Scientist: How does a nanobody grip an exposed strand and nearby loops that mix charged groups, greasy side chains and bare backbone? That is the problem on this Kribbella enzyme, a mycothiol-dependent member of the maleylpyruvate isomerase family.

Target: MALTDVKTVVARLNTLLTYLDDATARAASGLPGWSRGHVITHIANFSEAMTRQVEEALKGRVVEVYDGGRPARNAGIEAGAHRPAVELTTHLERATSALVTAWDKVGPDDWTRPILHRNSNLSAGLDSTWRELAIHTVDLDLGITPASWSPAFCLHLLDFLRPRTPEAIHLVLHPDDGPTWETGTGEDRVLTGTLTDLTAWYAGRTPPGLITGPTPDLLPWP

Starting nanobody, numbered sequentially: EVQLVESGGGLVQPGGSLRLSCTTSTSDLKIRMMGWYRQAPGKQRELVASITSRGSTNYADSMKGRFTISRDNARNTVFLEMNNLTTEDTAVYYCNAAYSTGSGVYLVYWGQGTQVTVSS

Folding the sequences together gives this model.
Amino acid sequence: MALTDVKTVVARLNTLLTYLDDATARAASGLPGWSRGHVITHIANFSEAMTRQVEEALKGRVVEVYDGGRPARNAGIEAGAHRPAVELTTHLERATSALVTAWDKVGPDDWTRPILHRNSNLSAGLDSTWRELAIHTVDLDLGITPASWSPAFCLHLLDFLRPRTPEAIHLVLHPDDGPTWETGTGEDRVLTGTLTDLTAWYAGRTPPGLITGPTPDLLPWP
Amino acid sequence: EVQLVESGGGLVQPGGSLRLSCTTSTSDLKIRMMGWYRQAPGKQRELVASITSRGSTNYADSMKGRFTISRDNARNTVFLEMNNLTTEDTAVYYCNAAYSTGSGVYLVYWGQGTQVTVSS
């Protein structure tokens, strides 16, 4: 169940940041143009936005993901990114704790309740929570790499990212340590590597190990 | 009081097509999002497709490429065009809509559902 995996990633994320100092927070992350402070602020702000999605859905309502849309989201990240490390980690701990508490309230009959996040429902929102936390933990560039991703997470992420494969491409992934995965119809592109390396590549992240084969250019994240 | 009226369900052969429609009873309210869900016997209700007032769509992975959601904003109507149907598409299909309260909060209403049966 993805909620158990979300809790594991939250614990890992907060442990990773226990000794964060200001200099480390200001330094570049794995995301171009973003410091670690930007990544931490994004995760905290996402956690608050998703908490509101969950809590309102449980009341039979939907709300905007961010009041003011993408410009407000982007402004909020920039506004918080330069805070001292203690403020960044305190905010993140509080926001991720509230998010887990909100998800714990979701009962068996609640998973189909609509939310505006991706115009979806609570089941998809939990999957989004899992992806956001797992991927951005890697993006912190503090020693956690895609090698930490479970096989279940990798297969989930590969399926979610299918829109990244152009229609003219038949992408075939042959993991050394997992099942064959494929998508699309068209010119064959067969890649080999570990499951986590192939998944990292498909997600636009630098794989820690080697991928062999003719990589296609990928479409944007969905 | 908001009412959602679904139509277009029925019996169809495998490989066939159906077009479902859902119209709201209140055209004066802003509708932020409309969607189609389905529930097969013994299964949980699941998302099929959703569409926002600005036309942004979302499809469940299993329906992608076969089903199309569209919206007529002037009539507050949402459509689900279902192609290449299989027996696994047999379900009650429910429409929902999220209506503005004027404060950035939207109330969600559900229709009564319409039966789609795919049988040879």
């Amino acid at each position: 169940m993805a909620l158990t995996d979300v809790k594991t990633v939250v614990a890992r994320l907060n442990t990773l940041l226990t000794y964060l100092d200001d200099a480390t927070a200001r330094a570049a992350s794995g995301l171009p143009g973003w410091s670690r402070g930007h990544v931490i602020t994004h995760i905290a702000n996402f956690s608050e936005a998703m908490t509101r999605q969950v809590e309102e859905a449980l009341k039979g309502r939907v709300v905007e993901v961010y009041d003011g849309g993408r410009p407000a989201r982007n402004a909020g990240i920039e506004a918080g990114a330069h805070r001292p490390a203690v403020e960044l980690t305190t905010h993140l701990e509080r926001a991720t704790s509230a998010l887990v508490t909100a998800w714990d309230k979701v009962g068996p009959d609640d998973w189909t309740r609509p939310i505006l996040h991706r115009n979806s429902n609570l089941s998809a929102g939990l999957d989004s929570t899992w992806r956001e936390l797992a991927i951005h933990t890697v993006d912190l560039d503090l020693g956690i790499t895609p090698a930490s991703w479970s096989p279940a997470f990798c297969l989930h992420l590969l399926d979610f990212l299918r829109p990244r494969t152009p229609e003219a491409i038949h992408l075939v992934l042959h993991p050394d340590d997992g099942p064959t995965w494929e998508t699309g119809t068209g010119e064959d592109r067969v890649l080999t590597g570990t499951l986590t390396d192939l998944t990292a590549w498909y997600a636009g992240r630098t794989p820690p190990g080697l991928i062999t084969g003719p990589t296609p250019d990928l479409l944007p994240w969905p | 009081e908001v009412q959602l009226v679904e139509s277009g369900g029925g019996l169809v052969q495998p490989g066939g097509s159906l077009r479902l429609s859902c119209t709201t009873s209140t055209s004066d309210l802003k509708i932020r999002m409309m969607g189609w869900y389905r529930q097969a016997p013994g299964k949980q209700r699941e998302l099929v497709a959703s569409i926002t007032s600005r036309g942004s769509t979302n499809y469940a992975d299993s329906m992608k490429g076969r089903f199309t959601i569209s919206r007529d904003n002037a009539r507050n109507t949402v459509f689900l065009e279902m192609n290449n149907l299989t027996t696994e598409d047999t379900a009650v299909y429910y429409c929902n809509a999220a209506y503005s309260t004027g404060s950035g909060v939207y109330l969600v209403y559900w229709g009564q559902g319409t039966q789609v049966t795919v049988s040879s």

Colleague: All structures and binding changes here are computed, not measured. The nanobody's CDR3 runs along the target's Gly60 to Glu64, CDR2 meets target Asn119, and CDR1 reaches target Glu64 and Leu116.

Scientist: Should p.Arg32Tyr + p.Val105Trp + p.Tyr106Val go into affinity maturation?

Colleague: No; predicted binding falls sharply. CDR1's Arg32 and CDR3's Tyr106 normally both engage target Glu64 and Leu116, while Val105 rests against target Arg61 and Val63. The variant has no reliable placement, perhaps because both side-chain partners of Glu64 are gone.

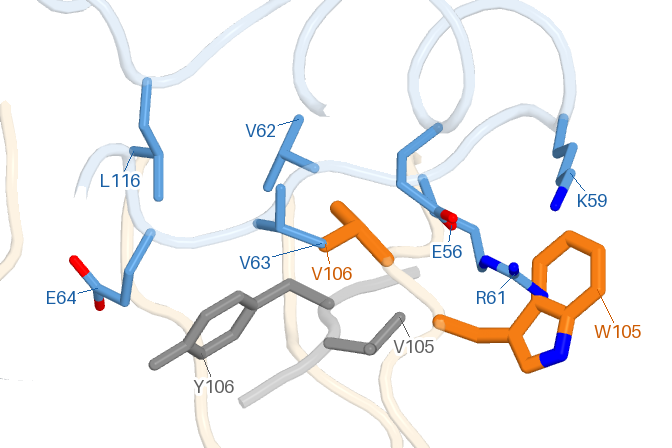
p.Tyr106Val and p.Val105Trp overlaid on the baseline pose near target Arg61 to Glu64, with old side chains gray, new ones orange and target residues blue. Dashes in these pictures mark polar contacts in a single prediction; the discussion ignores those that don't recur across predictions.

Scientist: How do p.Arg32Ser + p.Met33Ile + p.Leu107Gly affect the favourability of binding?

Colleague: It is predicted to drop steeply, and the docking becomes uncertain. Serine cannot replace Arg32's salt bridge, branched isoleucine may fit target Leu116 and Asn119 less well than flexible methionine, and glycine offers target Arg61 no side chain.

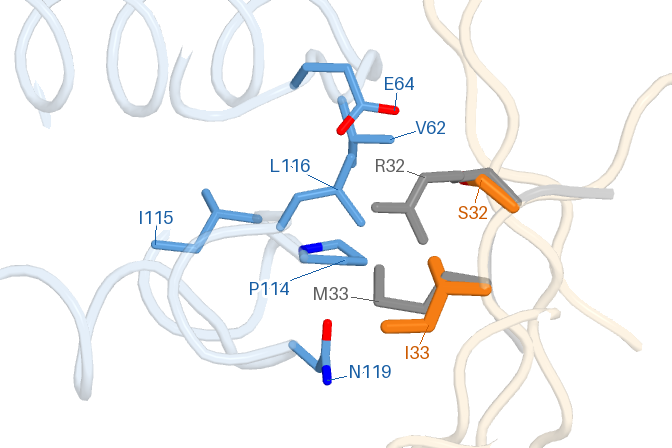
p.Met33Ile and p.Arg32Ser overlaid on the baseline pose near target Glu64, Leu116 and Asn119.

Scientist: What's the likely effect of p.Ser53Asp + p.Thr101Ile?

Colleague: Likely a large gain, and this becomes the baseline. Position 53 in CDR2 has no lasting target contact before or after. In CDR3, Thr101 had none either, and Ile101 only grazes target Arg61. So little contact doesn't explain so much improvement.

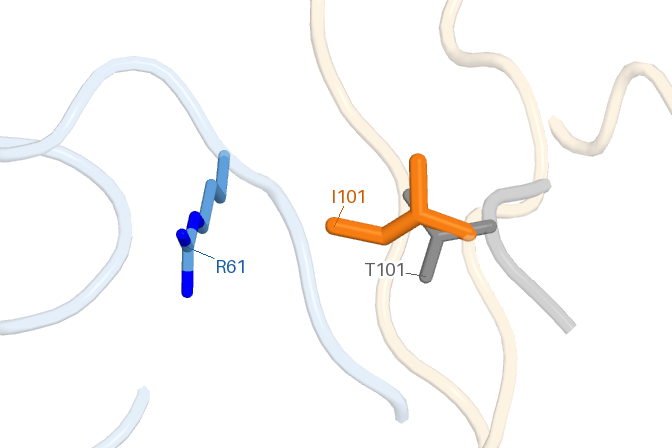
p.Thr101Ile beside target Arg61.

Scientist: Might p.Val105His + p.Tyr106His + p.Val108Ile be expected to bind more poorly?

Colleague: Yes, much poorer binding is expected. In the baseline, Tyr106 and Val108 form backbone hydrogen bonds with target Val62 and Gly60, and Val108 also nestles against target Pro114. No dependable arrangement emerges for the variant; more polar or bulkier side chains may unsettle that pairing.

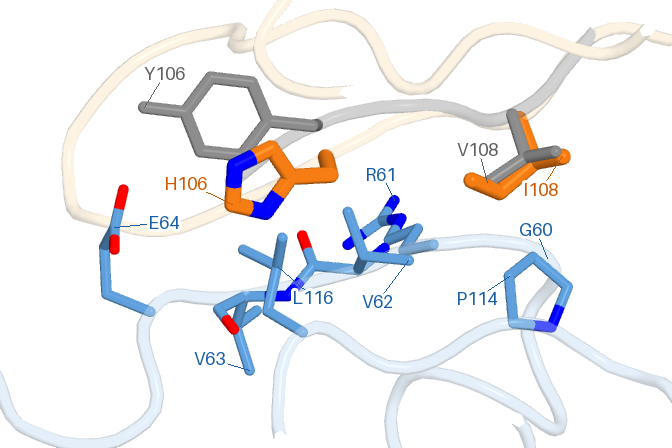
p.Val108Ile and p.Tyr106His overlaid on the baseline pose near target Gly60, Val62 and Pro114.

Scientist: Would p.Thr52Asp + p.Ala98Ile + p.Leu107Trp disrupt binding?

Colleague: Yes, severely, in the prediction. Asp52 adds a hydrogen bond to target Asn119, and CDR3's Ile98 and Trp107 press on target Val62 and Arg61, which their predecessors only brushed. But Val108 loses its backbone bond to target Gly60, Ser56 its bond to Asn119, and Val105 its contact with target Val63. The added bulk may pry the strands apart.

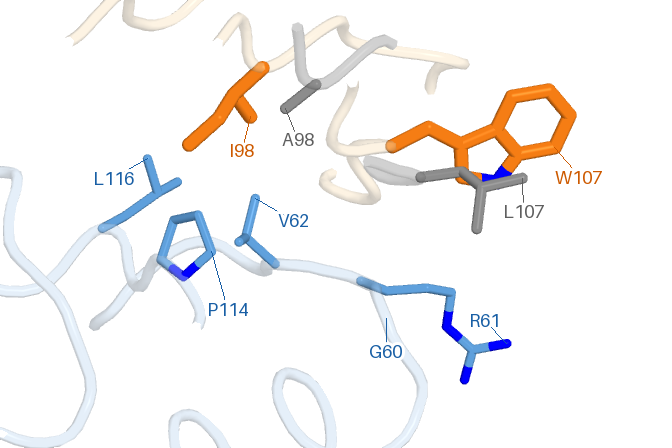
p.Ala98Ile and p.Leu107Trp near target Gly60, Arg61 and Val62.

Scientist: Should p.Thr52Asp + p.Arg54Leu + p.Leu107Glu go into the maturation round?

Colleague: Yes; they seem to boost predicted binding, and all three join the baseline. Glu107 forms a salt bridge with target Arg61, and Ile101 now settles against that arginine. Asp52 again bonds to target Asn119, while position 54 stays clear of the target. The same Ser56 and Val105 contacts disappear, but Val108's backbone bond survives. Charge pairing is a plausible reason for the gain, though no edit is isolated.

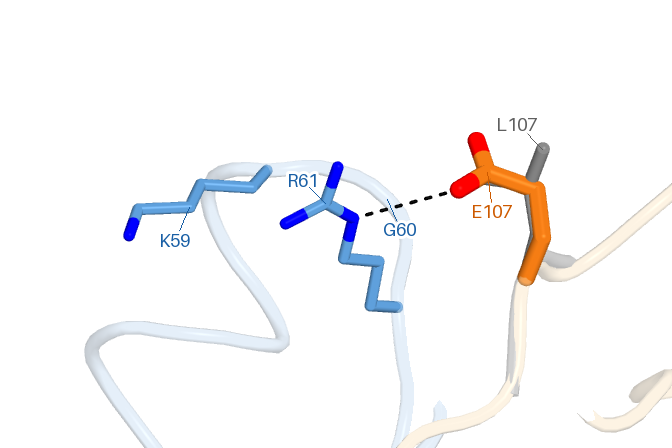
p.Leu107Glu near target Lys59, Gly60 and Arg61.

Scientist: What do p.Arg32Lys + p.Ala98Leu + p.Glu107Asp do to the favourability of binding?

Colleague: The computed favourability plunges, leaving no trustworthy model of the complex. Both charges are kept, but on shorter side chains that may reach target Glu64 and Arg61 less comfortably. Leucine may also crowd target Val62, echoing the design with Ile98.

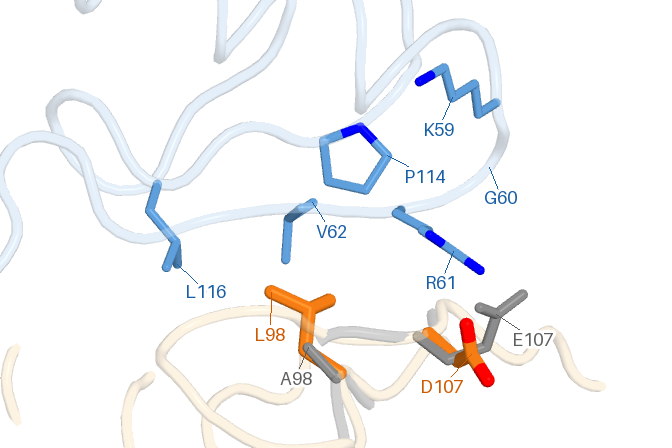
p.Glu107Asp and p.Ala98Leu near target Arg61 and Val62.

Scientist: What's the likely effect of p.Arg32Gln + p.Ser50Asn?

Colleague: Likely a loss in binding. Gln32 still lies against target Leu116, but being neutral, it forms no salt bridge with Glu64. CDR2's Asn50 keeps serine's bond to the backbone of target Asn119 and adds contact there, and Val105 regains target Val63. The missing charge pair is the natural suspect.

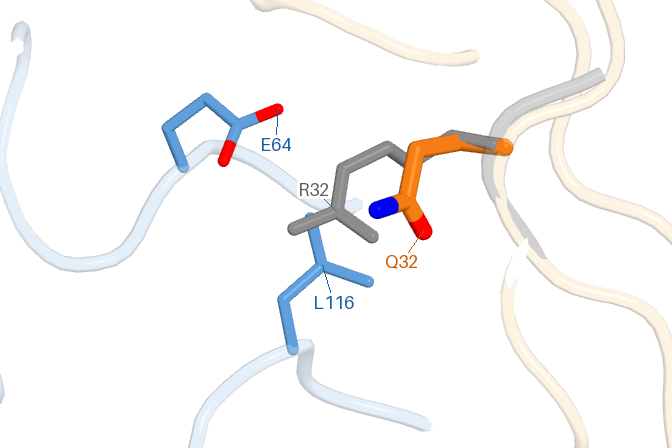
p.Arg32Gln beside target Glu64 and Leu116.

Scientist: Might p.Asn96Gly + p.Tyr106Asn + p.Glu107Ser bind more poorly?

Colleague: Yes, far weaker binding is expected, with no clear docking. Asn96, at the base of CDR3, only skimmed target Pro114. Losing Tyr106's ring over target Val62 and Leu116, along with Glu107's charge, probably matters more.

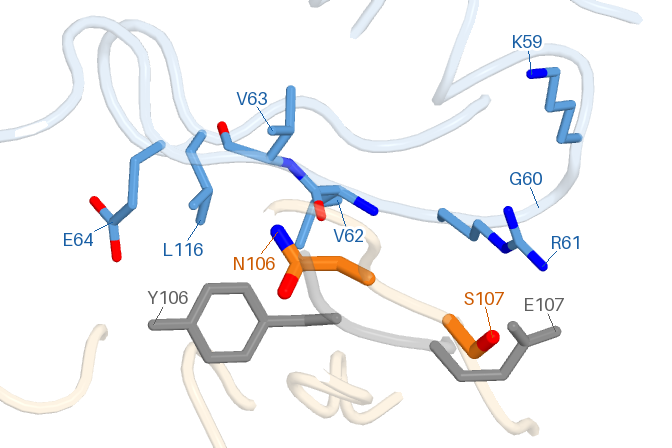
p.Tyr106Asn and p.Glu107Ser overlaid on the baseline pose near target Arg61, Val62 and Leu116.

Scientist: Would p.Arg32Gln + p.Ser56Gln + p.Asn58Lys disrupt binding?

Colleague: Yes, predicted binding suffers badly, and the nanobody's position is uncertain. Arg32's charge is removed again. In CDR2, Ser56 and Asn58 both hydrogen-bond with target Asn119 in the baseline; longer replacements may fit poorly, and lysine brings positive charge near target Arg118.

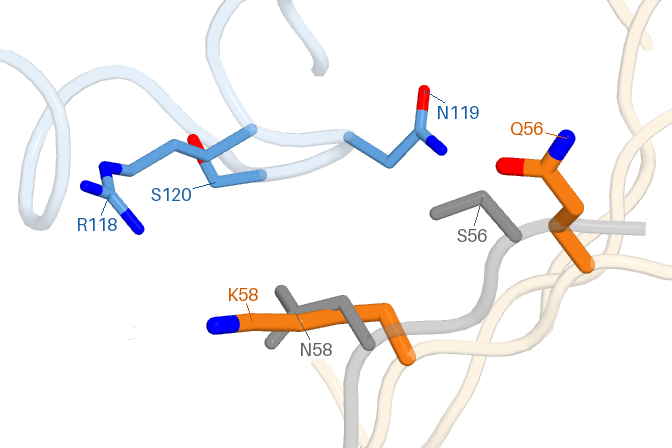
p.Asn58Lys and p.Ser56Gln near target Arg118, Asn119 and Ser120.

Scientist: Do p.Asp52Thr + p.Ser56Lys + p.Glu107Tyr belong in the maturation round?

Colleague: No; they seem to undermine predicted binding heavily, and no convincing complex forms in the model. The acids that engaged target Asn119 and Arg61 both go. The earlier baseline managed without either, so the long Lys56 or bulky Tyr107 may add trouble of its own.

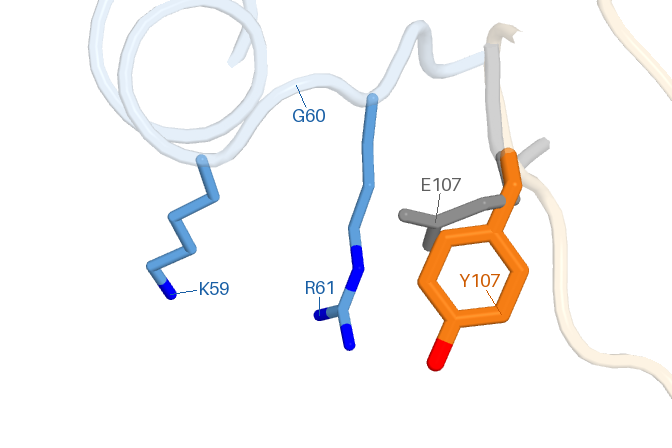
p.Glu107Tyr overlaid on the baseline pose near target Lys59, Gly60 and Arg61.

Scientist: How is binding favourability affected by p.Asp52Ser + p.Tyr106Met?

Colleague: It goes far down in the prediction. Ser52 scarcely reaches target Asn119. Met106 keeps the backbone bond to target Val62 and touches Val62, Val63 and Leu116, but loses tyrosine's hydrogen bond to Glu64. Ile101 and Glu107 also release target Arg61. Gains at Met33, Ser56 and Val105 don't compensate, suggesting that greasy contact alone is insufficient.

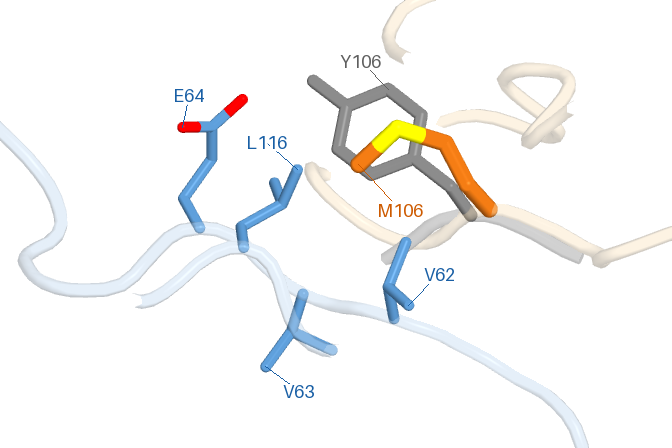
p.Tyr106Met near target Val62, Val63, Glu64 and Leu116.

Scientist: What's the likely effect of p.Asn96Lys + p.Gly104Leu?

Colleague: Likely a large loss, with the binding geometry unresolved. CDR3's Gly104 pairs backbone to backbone with target Glu64, and leucine may lack the room or flexibility for that. Lys96 could also be awkward beside target Pro114.

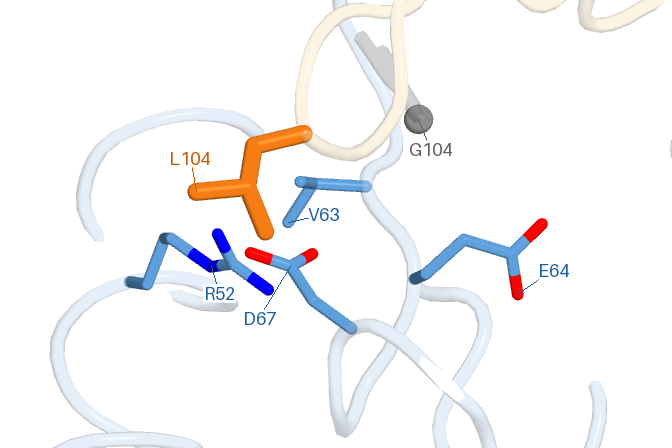
p.Gly104Leu overlaid on the baseline pose near target Val63 and Glu64.

Scientist: Might p.Asn58Asp + p.Glu107Asp be expected to bind more poorly?

Colleague: Yes, much more poorly. Asp107 keeps the salt bridge with target Arg61. Asp58 still touches target Asn119 but loses the hydrogen bond to its backbone, plausibly because aspartate lacks asparagine's donor group. The shorter acid at 107 could still contribute.

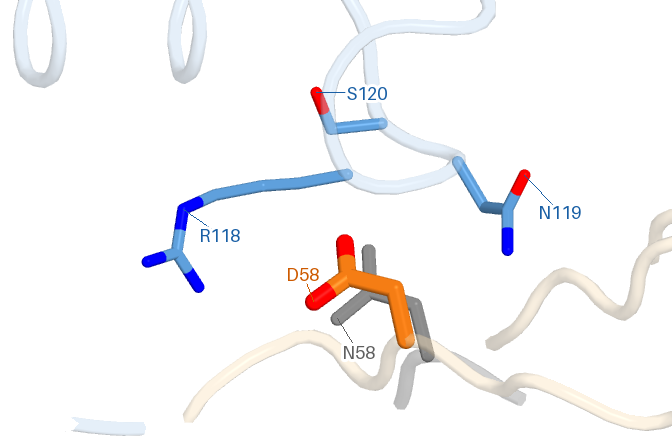
p.Asn58Asp near target Arg118, Asn119 and Ser120.

Scientist: Which design comes out best, and what does this target want?

Colleague: The one carrying p.Thr52Asp + p.Ser53Asp + p.Arg54Leu + p.Thr101Ile + p.Leu107Glu, predicted to bind far better than the start, with a confidently modelled interface.

Final nanobody: EVQLVESGGGLVQPGGSLRLSCTTSTSDLKIRMMGWYRQAPGKQRELVASIDDLGSTNYADSMKGRFTISRDNARNTVFLEMNNLTTEDTAVYYCNAAYSIGSGVYEVYWGQGTQVTVSS

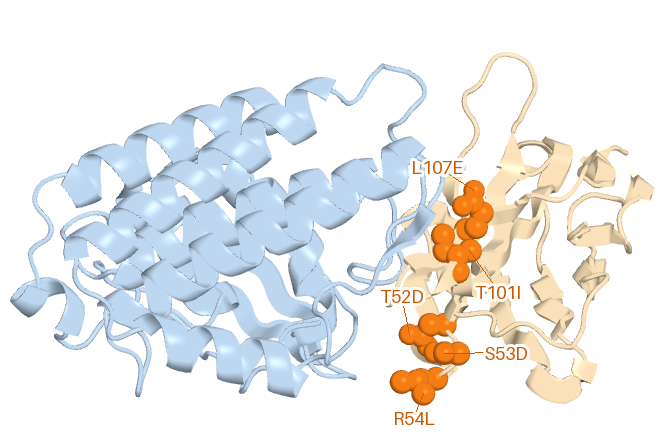
The final complex, with the target pale blue, the nanobody pale orange and side chains differing from the start as orange spheres.

Colleague: The predictions favor a CDR3 whose Gly104, Tyr106 and Val108 pair through their backbones with target Glu64, Val62 and Gly60. Target Glu64 suits arginine at nanobody position 32 and tyrosine's hydroxyl at 106, while target Arg61 suits glutamate at 107, with hydrophobic Ile101 and Val105 alongside. Nonpolar Met33 and Trp110 cover target Leu116 and Pro114. Around target Asn119, they favor compact hydrogen-bonding residues: Ser50, Asp52, Ser56 and Asn58.

They disfavor replacing Arg32, Tyr106 or Asn58, adding bulk at 56, 98 or 104, and putting aromatics at 107. Since every design combines edits, each single-position preference remains an inference.